Client: An arginine stands on one strand of my target, a bacterial contractile injection system tube protein N-terminal domain-containing protein.

The target sequence is MAKKMTIETEDGASKFELMLNPSSFNHGYGIKYDDKKKKPLGTAASELKFAGYDNETLDFTTVIDGTGVVKTTQPIDVNQQISAFKKVAYNYVGDKHEPNVVHLSWGTLYFICRLTSFKVEYVLFKPDGTPLRAKLSLTFSGYMTNKEEALKSKRSSPDLTHIIEFKAGDTLPLLCHKVYQDGSYYMAVAKANNLACFRQIKPGTRLIFPPLI

My 70-residue starting minibinder is GKSRFSLERFKSMNPDEVLEALLELFDEYANENGTLDLDDKQKEAIRYVIEKFPDTFSDQGLEFLRSLVQ

Folding the sequences together gives this model.
């Protein structure tokens, strides 16, 4: 049974599972350097000053099959599948005042991100114009610019106190998953940090993750 | 390619191989007007697939395949 790539909202309320896994994906990394236009007199070369990391990006193409040759538990309508995807990753969410932050997972890939580009090429049509196949081109931008942090969540030691800065797009359960390998500890962490409402943690807040007993 | 979409080749395929070949056909032979234009040999191969592999596809998928050979 092949594991499908999934795109899930942070709160776990909505999930979109790809019908077909992509054959490849591009994972982009970038480093910013501050290229000063002014140079000291006598310098022979431009000096670049490290200015930080770009947000990571992830892009890939996938296919929605509406012909039925790809067997599924329920009949597939291309337009309904696109609407379901848009509900998860594209549509404006009123109480958040923005589209969702989503978690992509597939095998070893785990990427916390937002959709930045969404293109659909409709192909193969019924005589009435109903599309039977669509190619989706998706681009996501991550909040974490360091892929190693996502992978190193396995290497966090729960026996130690960790201090982590809460960033835009973080959630307490996700950070607990990184530290303890179990997101269910978020209430214990909220209590340890005297958080009356953990849904309102401002970006930049430093949180204490105590050792597990 | 074309060698994977023939009656002779389908007779040696399992259900997963047949599905993969059909998906490749959709990529290769979709024309600018969004329909598949199959020749008689390709239609014969699709008829074989319908007869031999009815459990591989949904009812919707079988109906689509039948429409290709009508």
């Amino acid at each position: 049974m092949a594991k499908k790539m999934t795109i899930e909202t942070e709160d776990g309320a909505s999930k979109f599972e790809l019908m077909l896994n992509p054959s490849s994906f591009n994972h982009g990394y970038g480093i910013k350097y501050d290229d000063k236009k002014k140079k000291p007199l006598g310098t022979a070369a431009s000096e670049l000053k490290f200015a930080g990391y770009d947000n990571e990006t992830l892009d890939f193409t996938t296919v929605i099959d509406g012909t039925g040759v790809v067997k599924t538990t329920q009949p597939i309508d291309v337009n309904q599948q696109i609407s379901a995807f848009k509900k998860v990753a594209y549509n404006y969410v009123g109480d958040k005042h923005e589209p969702n932050v989503v978690h992509l997972s597939w095998g070893t890939l785990y990427f916390i991100c937002r959709l930045t580009s969404f293109k659909v090429e409709y192909v193969l049509f019924k005589p009435d114009g109903t599309p039977l196949r669509a190619k989706l081109s998706l681009t996501f931008s991550g909040y974490m610019t360091n892929k190693e942090e996502a992978l190193k969540s396995k290497r966090s030691s729960p026996d130690l106190t960790h201090i982590i800065e809460f960033k835009a797009g973080d959630t307490l359960p996700l950070l607990c998953h990184k530290v303890y390998q179990d997101g269910s500890y978020y209430m214990a962490v909220a209590k340890a940090n005297n958080l009356a409402c953990f849904r309102q943690i401002k970006p930049g807040t430093r949180l204490i993750f105590p050792p597990l007993i | 390619g074309k060698s994977r979409f023939s009656l002779e080749r389908f007779k040696s395929m399992n259900p997963d191989e047949v599905l993969e070949a059909l998906l490749e056909l959709f990529d290769e032979y979709a024309n600018e007007n969004g329909t598949l234009d199959l020749d008689d040999k390709q239609k014969e191969a699709i008829r074989y697939v319908i007869e031999k592999f009815p459990d591989t596809f949904s009812d919707q998928g079988l109906e689509f395949l039948r429409s290709l050979v009508q």

Consultant: Every structure and binding outcome here is a computer prediction, not a measurement.

Client: The first trial gives the binder methionine in place of Leu19 and isoleucine in place of Ala30 on helix 2, plus tyrosine in place of Phe64 on helix 4.

Consultant: The start has no reliable placement, so its contacts are unknown. The variant ranks better and becomes the current lead. Met19 meets target Val70, Ile30 meets target Val123 and Leu124, and Tyr64 meets target Thr67 and Leu132. Nonpolar packing probably helps, though no single substitution can take the credit.

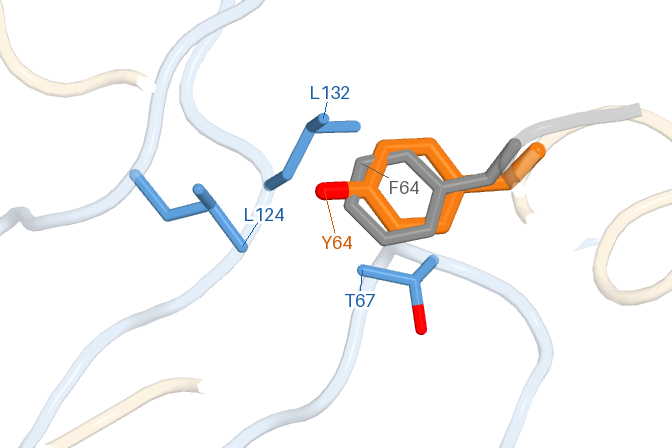
Tyrosine (orange) in place of binder Phe64 (gray), with target Thr67, Leu124 and Leu132 (blue). Here and below, any dashes link polar atoms that lie close in one sampled model; some don't hold up in repeat predictions, and the text doesn't count them.

Client: What about lysine in place of Leu23, on helix 2?

Consultant: The leucine rests against target Leu20 and Val70, and its backbone hydrogen-bonds to target Arg133. Lysine ranks far worse, leaving no dependable binding mode. A positive charge probably sits poorly between nonpolar side chains and an arginine.

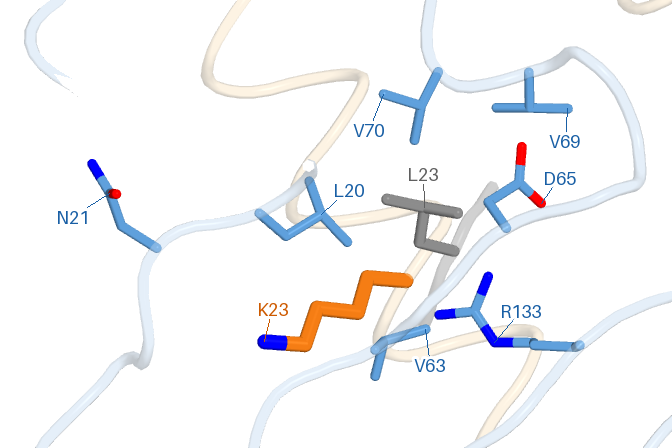
Lysine in place of binder Leu23, with target Leu20, Val70 and Arg133.

Client: And alanine in place of Asp27, proline in place of Ser58 and methionine in place of Leu65?

Consultant: Asp27 forms salt bridges with target Arg133 and Lys135, loop residue Ser58 hydrogen-bonds to target Gly68, and Leu65 touches target Val69. The set ranks far lower and cannot be placed reliably. Lost charge pairing could contribute, as could proline's lack of a backbone NH.

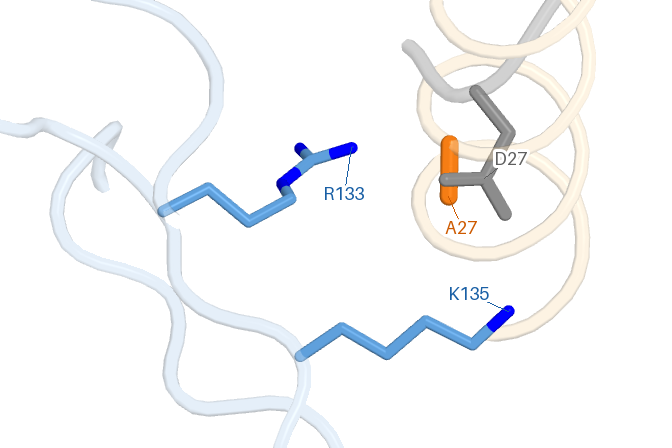
Alanine in place of binder Asp27, with target Arg133 and Lys135.

Client: How does asparagine in place of Ser58 fare?

Consultant: Serine uses both backbone and side chain to bond with the backbone of target Gly68. The substitution is predicted to be tolerated, but is not kept. Asparagine bonds to the backbone of target Thr72 instead, perhaps compensating, while binder Gly61 loses its bond to target Thr67.

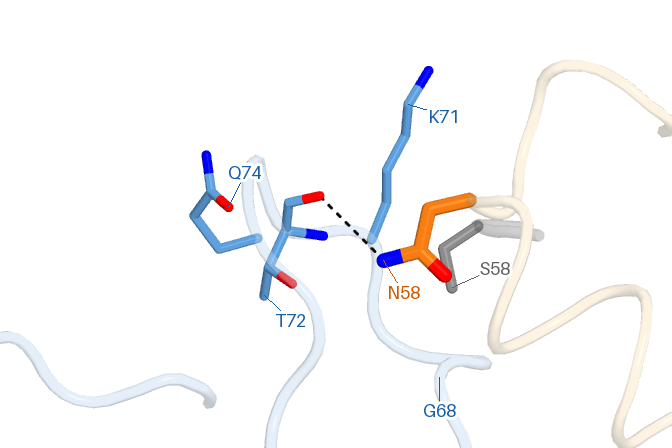
Asparagine in place of binder Ser58, with target Gly68 and Thr72.

Client: And arginine in place of Asp55, in the same loop?

Consultant: Asp55 hydrogen-bonds through its backbone to target Lys71. The ranking hardly moves, so the current lead stays. Arginine keeps that bond, which may explain the tolerance, although binder Met19 and Leu65 lose their packing.

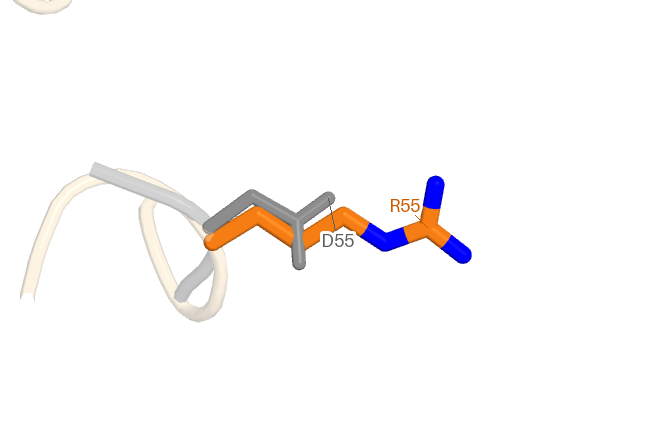
Arginine in place of binder Asp55, with no target residue close enough to draw.

Client: What about alanine in place of Pro15?

Consultant: This helix 2 proline has no lasting target contact. Alanine ranks about the same and is not adopted. It makes no stable contact either, so the position probably lies outside the interface.

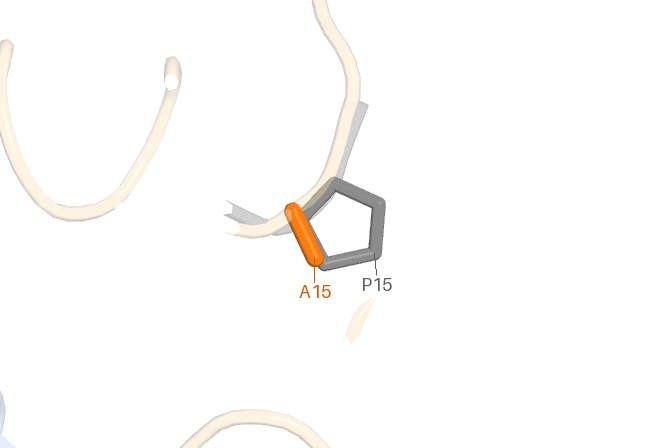
Alanine in place of binder Pro15, with no target residue nearby.

Client: And tyrosine in place of Glu20?

Consultant: This glutamate, also on helix 2, likewise lacks a consistent partner. Tyrosine ranks far better and joins the current lead. It lies against target Leu20 and Val63 and hydrogen-bonds to target Thr62 and the Asn21 backbone. A ring tipped with a hydroxyl seems suited to this mixed surface. The binder also shifts: its Asp16 now engages target Lys4, Leu20 and Asn21, while its Leu23 and Phe26 give up earlier packing.

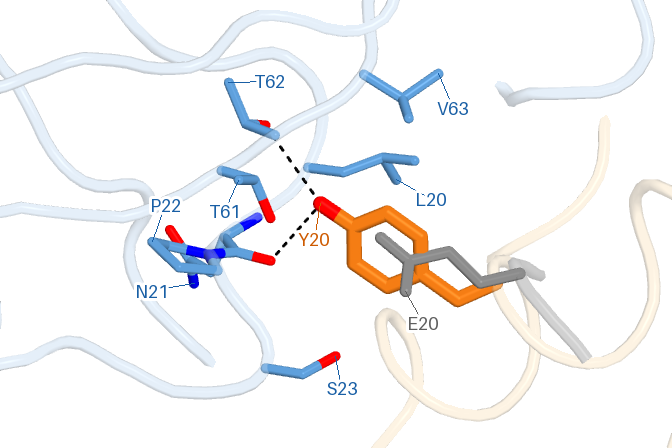
Tyrosine in place of binder Glu20, the old binder overlaid on the new pose, with target Leu20, Asn21, Thr62 and Val63.

Client: What does isoleucine in place of Met19 do?

Consultant: Methionine touches target Leu20, Val69 and Val70. Isoleucine ranks higher and is carried forward. It retains only target Leu20 and Val70, so contacts alone don't explain the gain; a stiffer side chain may cost less to hold still.

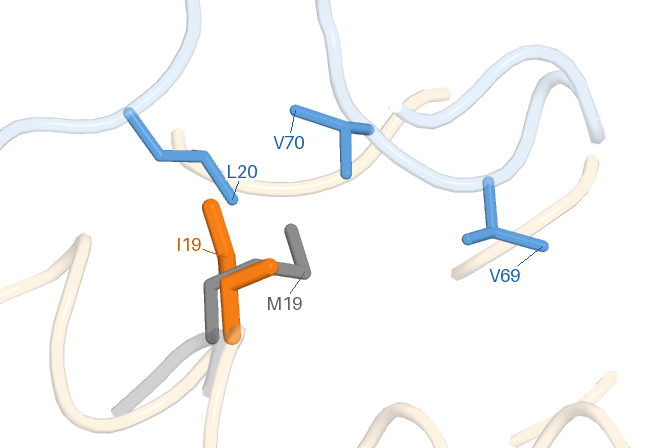
Isoleucine in place of binder Met19, with target Leu20, Val69 and Val70.

Client: How about proline in place of Lys2, glutamine in place of Leu23 and glutamine in place of Thr35?

Consultant: Only Leu23 has regular partners, now target Val63 and Arg133. This trial ranks worse. Gln23 touches target Leu20 and hydrogen-bonds to target Arg133, Gln35 reaches target Pro127, and Pro2 stays free. The binder shifts and its Asp16 loses its contacts, possibly outweighing the gains.

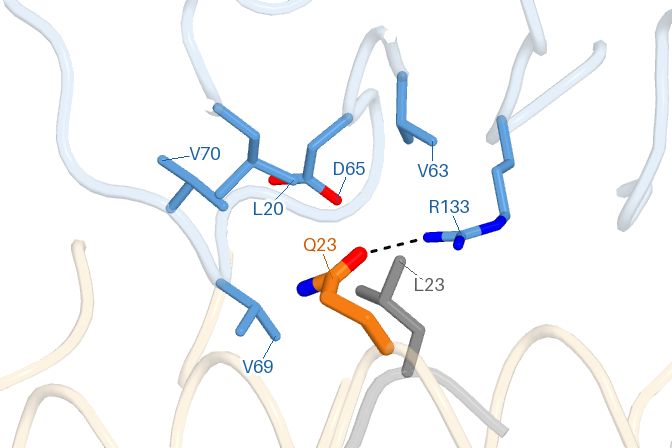
Glutamine in place of binder Leu23, with target Leu20, Val63 and Arg133.

Client: Suppose glutamine in place of Leu23 comes with glutamate in place of Ser3 and aspartate in place of Thr56?

Consultant: Leu23 has those same partners, Ser3 has none, and Thr56 pairs backbones with target Lys71. The combination ranks far worse. Gln23 again meets target Leu20 and Arg133, and Glu3 stays free. The pose shifts, and loop residues 55, 56 and 58 of the binder all lose polar contacts, a plausible cause.

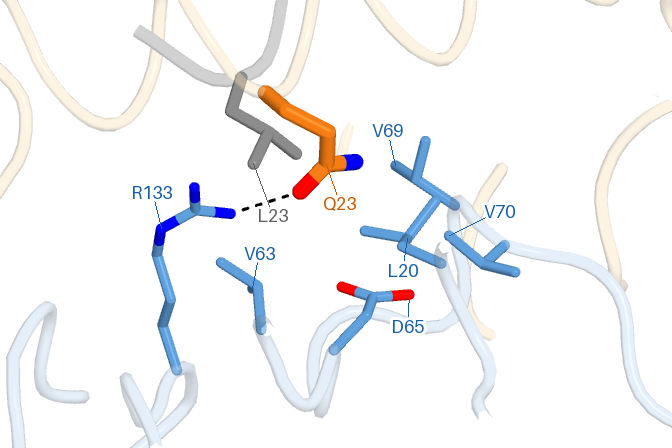
Glutamine in place of binder Leu23, with target Leu20, Val69 and Arg133.

Client: And leucine in place of each of Phe26, Ile30 and Gln60?

Consultant: Phe26 leans on target Val69, while the other two graze the target loop around Thr67. The trio is predicted to be very damaging. Leu26 only skims the target, Leu30 meets target Leu124, and Leu60 has no partner. Losing the ring's packing may matter, and binder Asp16 also disengages.

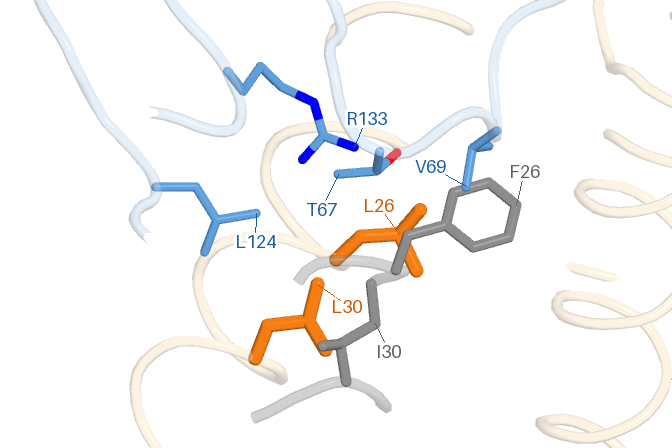
Leucines in place of binder Phe26 and Ile30, with target Thr67, Val69 and Leu124.

Client: What about alanine in place of Ile30, glutamine in place of Phe57 and alanine in place of Ser58?

Consultant: Ile30 and Phe57 touch the target lightly, while Ser58 now bonds to the backbone of target Gly68 and Val69. The design ranks far lower, with no trustworthy placement. Removing the hydroxyl and two large nonpolar groups could disturb both interface and fold.

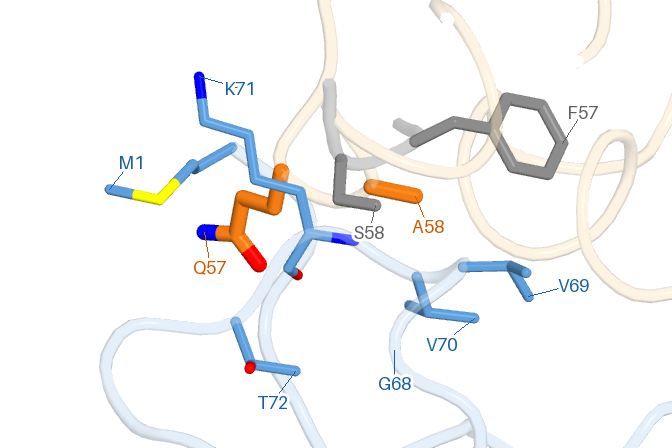
Alanine in place of binder Ser58 and glutamine in place of Phe57, overlaid on the earlier pose, with target Gly68 through Thr72.

Client: And phenylalanine in place of Leu23, methionine in place of Phe57 and leucine in place of Gln60?

Consultant: Leu23 sits against target Val63 and Arg133; the others brush the target loop. This ranks far worse, and its binding mode is uncertain. Phenylalanine may be too bulky, but the trial doesn't isolate it.

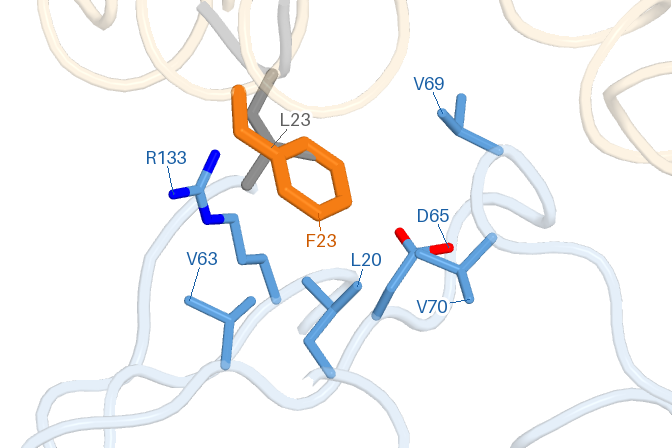
Phenylalanine in place of binder Leu23, with target Val63 and Arg133.

Client: How about tyrosine in place of Asp27, leucine in place of Thr56 and serine in place of Gln60?

Consultant: Asp27 touches target Leu124 and pairs with target Arg133, Thr56 bonds to target Lys71, and Gln60 makes glancing contact. The result ranks far lower. Tyr27 lies on target Val123 and Leu124, Leu56 keeps the backbone bond, and Ser60 grazes target Gly68. Salt bridges from binder positions 27 and 55 vanish, and extra packing apparently cannot compensate.

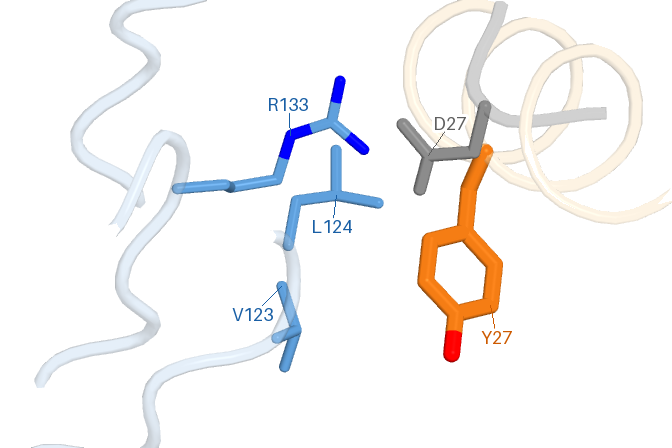
Tyrosine in place of binder Asp27, with target Val123, Leu124 and Arg133.

Client: And isoleucine in place of Asn31, glutamate in place of Asp55 and glutamine in place of Ser58?

Consultant: Asn31 skims target Leu124, Asp55 forms a salt bridge with target Lys71, and Ser58 holds the target loop's backbone. These are predicted to be strongly damaging, and no reliable complex emerges. Longer side chains might spoil the fit between the loops.

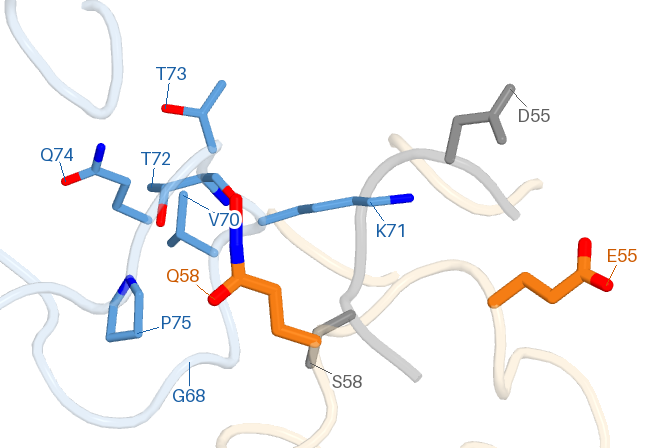
Glutamine in place of binder Ser58 and glutamate in place of Asp55, with target Gly68 and Lys71.

Client: What about tryptophan in place of Tyr20, aspartate in place of Leu23 and isoleucine in place of Gly61?

Consultant: Tyr20 engages target Leu20, Asn21, Thr62 and Val63, Leu23 meets target Val63 and Arg133, and Gly61 brushes target Gly68 and Val69. The variant ranks far worse and has no clear placement. A lost hydroxyl, buried charge or crowding could each be responsible.

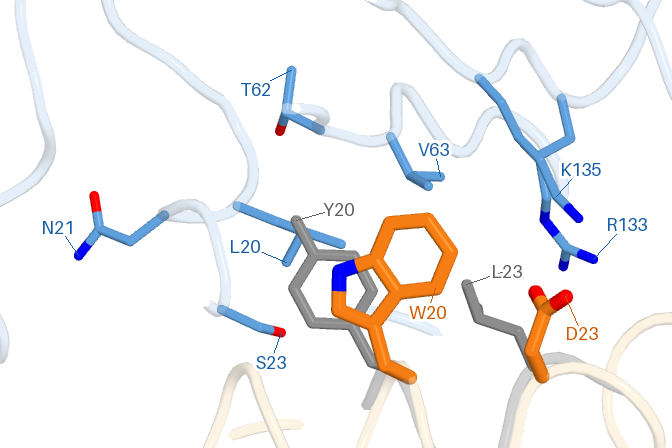
Tryptophan in place of binder Tyr20 and aspartate in place of Leu23, overlaid on the earlier pose, with target Thr62, Val63 and Arg133.

Client: And glutamate in place of Asp16, aspartate in place of Thr56 and isoleucine in place of Phe57?

Consultant: Asp16 engages target Lys4, Leu20 and Asn21, Thr56 bonds to target Lys71, and Phe57 touches lightly. Together they rank far lower. Glu16 meets target Asn21 and Ser23, Asp56 keeps the backbone bond, and Ile57 remains peripheral. Salt bridges to target Lys4 and Lys71 disappear, a likely cost.

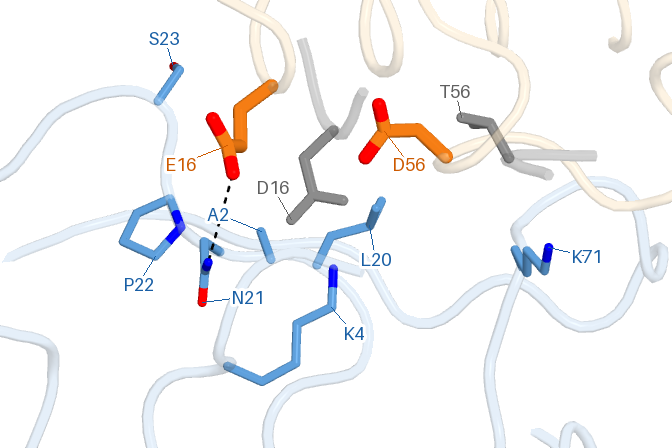
Glutamate in place of binder Asp16 and aspartate in place of Thr56, with target Lys4, Asn21 and Lys71.

Client: What about glutamate in place of Asp16 alone?

Consultant: Aspartate pairs with target Lys4, touches target Leu20 and bonds to the backbone of target Asn21. Even alone, glutamate ranks far worse. It rests on target Asn21, Pro22 and Ser23 without either polar link, and binder Ile19, Asp55 and Tyr64 lose contacts. The charge is unchanged, so length seems decisive.

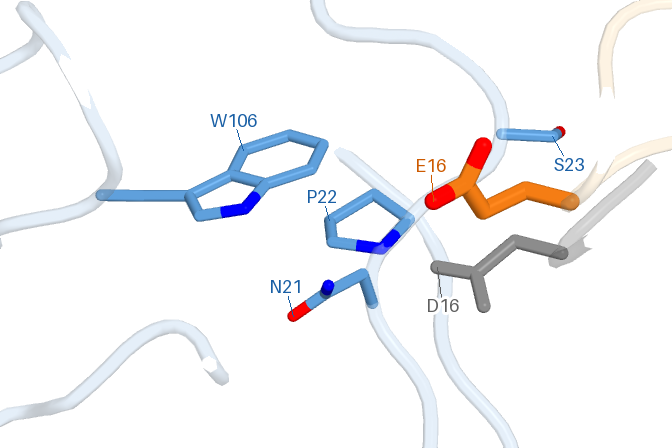
Glutamate in place of binder Asp16, the old binder overlaid on the new pose, with target Asn21, Pro22 and Ser23.

Client: Which design ranks best overall?

Consultant: The one from the eighth trial, carrying Ile19, Tyr20, Ile30 and Tyr64. It ranks far better than the start, with a confidently predicted interface.

Its sequence is GKSRFSLERFKSMNPDEVIYALLELFDEYINENGTLDLDDKQKEAIRYVIEKFPDTFSDQGLEYLRSLVQ

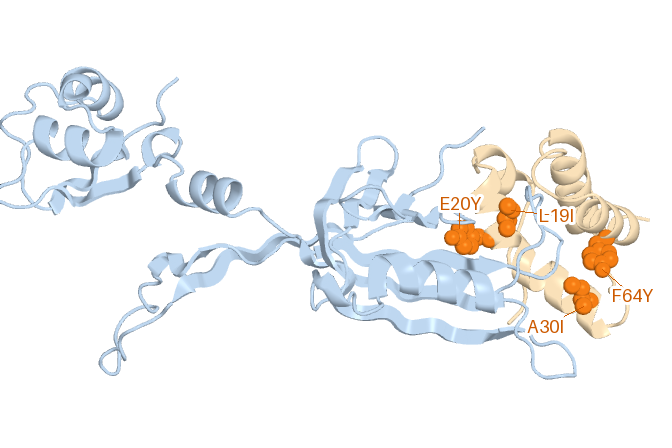
The final complex, with the target pale blue, the binder pale orange and side chains that differ from the start as orange spheres.

Client: So what does this target want from a binder?

Consultant: Along binder helix 2, the predictions favor a short acid at 16 for target Lys4, isoleucine at 19 for target Leu20 and Val70, tyrosine at 20 for packing and hydrogen bonds around target Thr62 and Val63, and leucine at 23 beside target Arg133. Single substitutions support each choice.

With less direct evidence, they favor binder Asp27 opposite target Arg133, and aromatic rings at 26 and 64 against target Val69. In the binder loop, Thr56 and Ser58 bond to the target's backbone and Asp55 pairs with target Lys71, although an earlier lead tolerates Arg55 or Asn58.

The predictions argue against lengthening binder Asp16 or putting lysine at 23. Other polar or bulky residues at 23, and removing the acid at 27, also look unfavorable, though these appear only in combinations.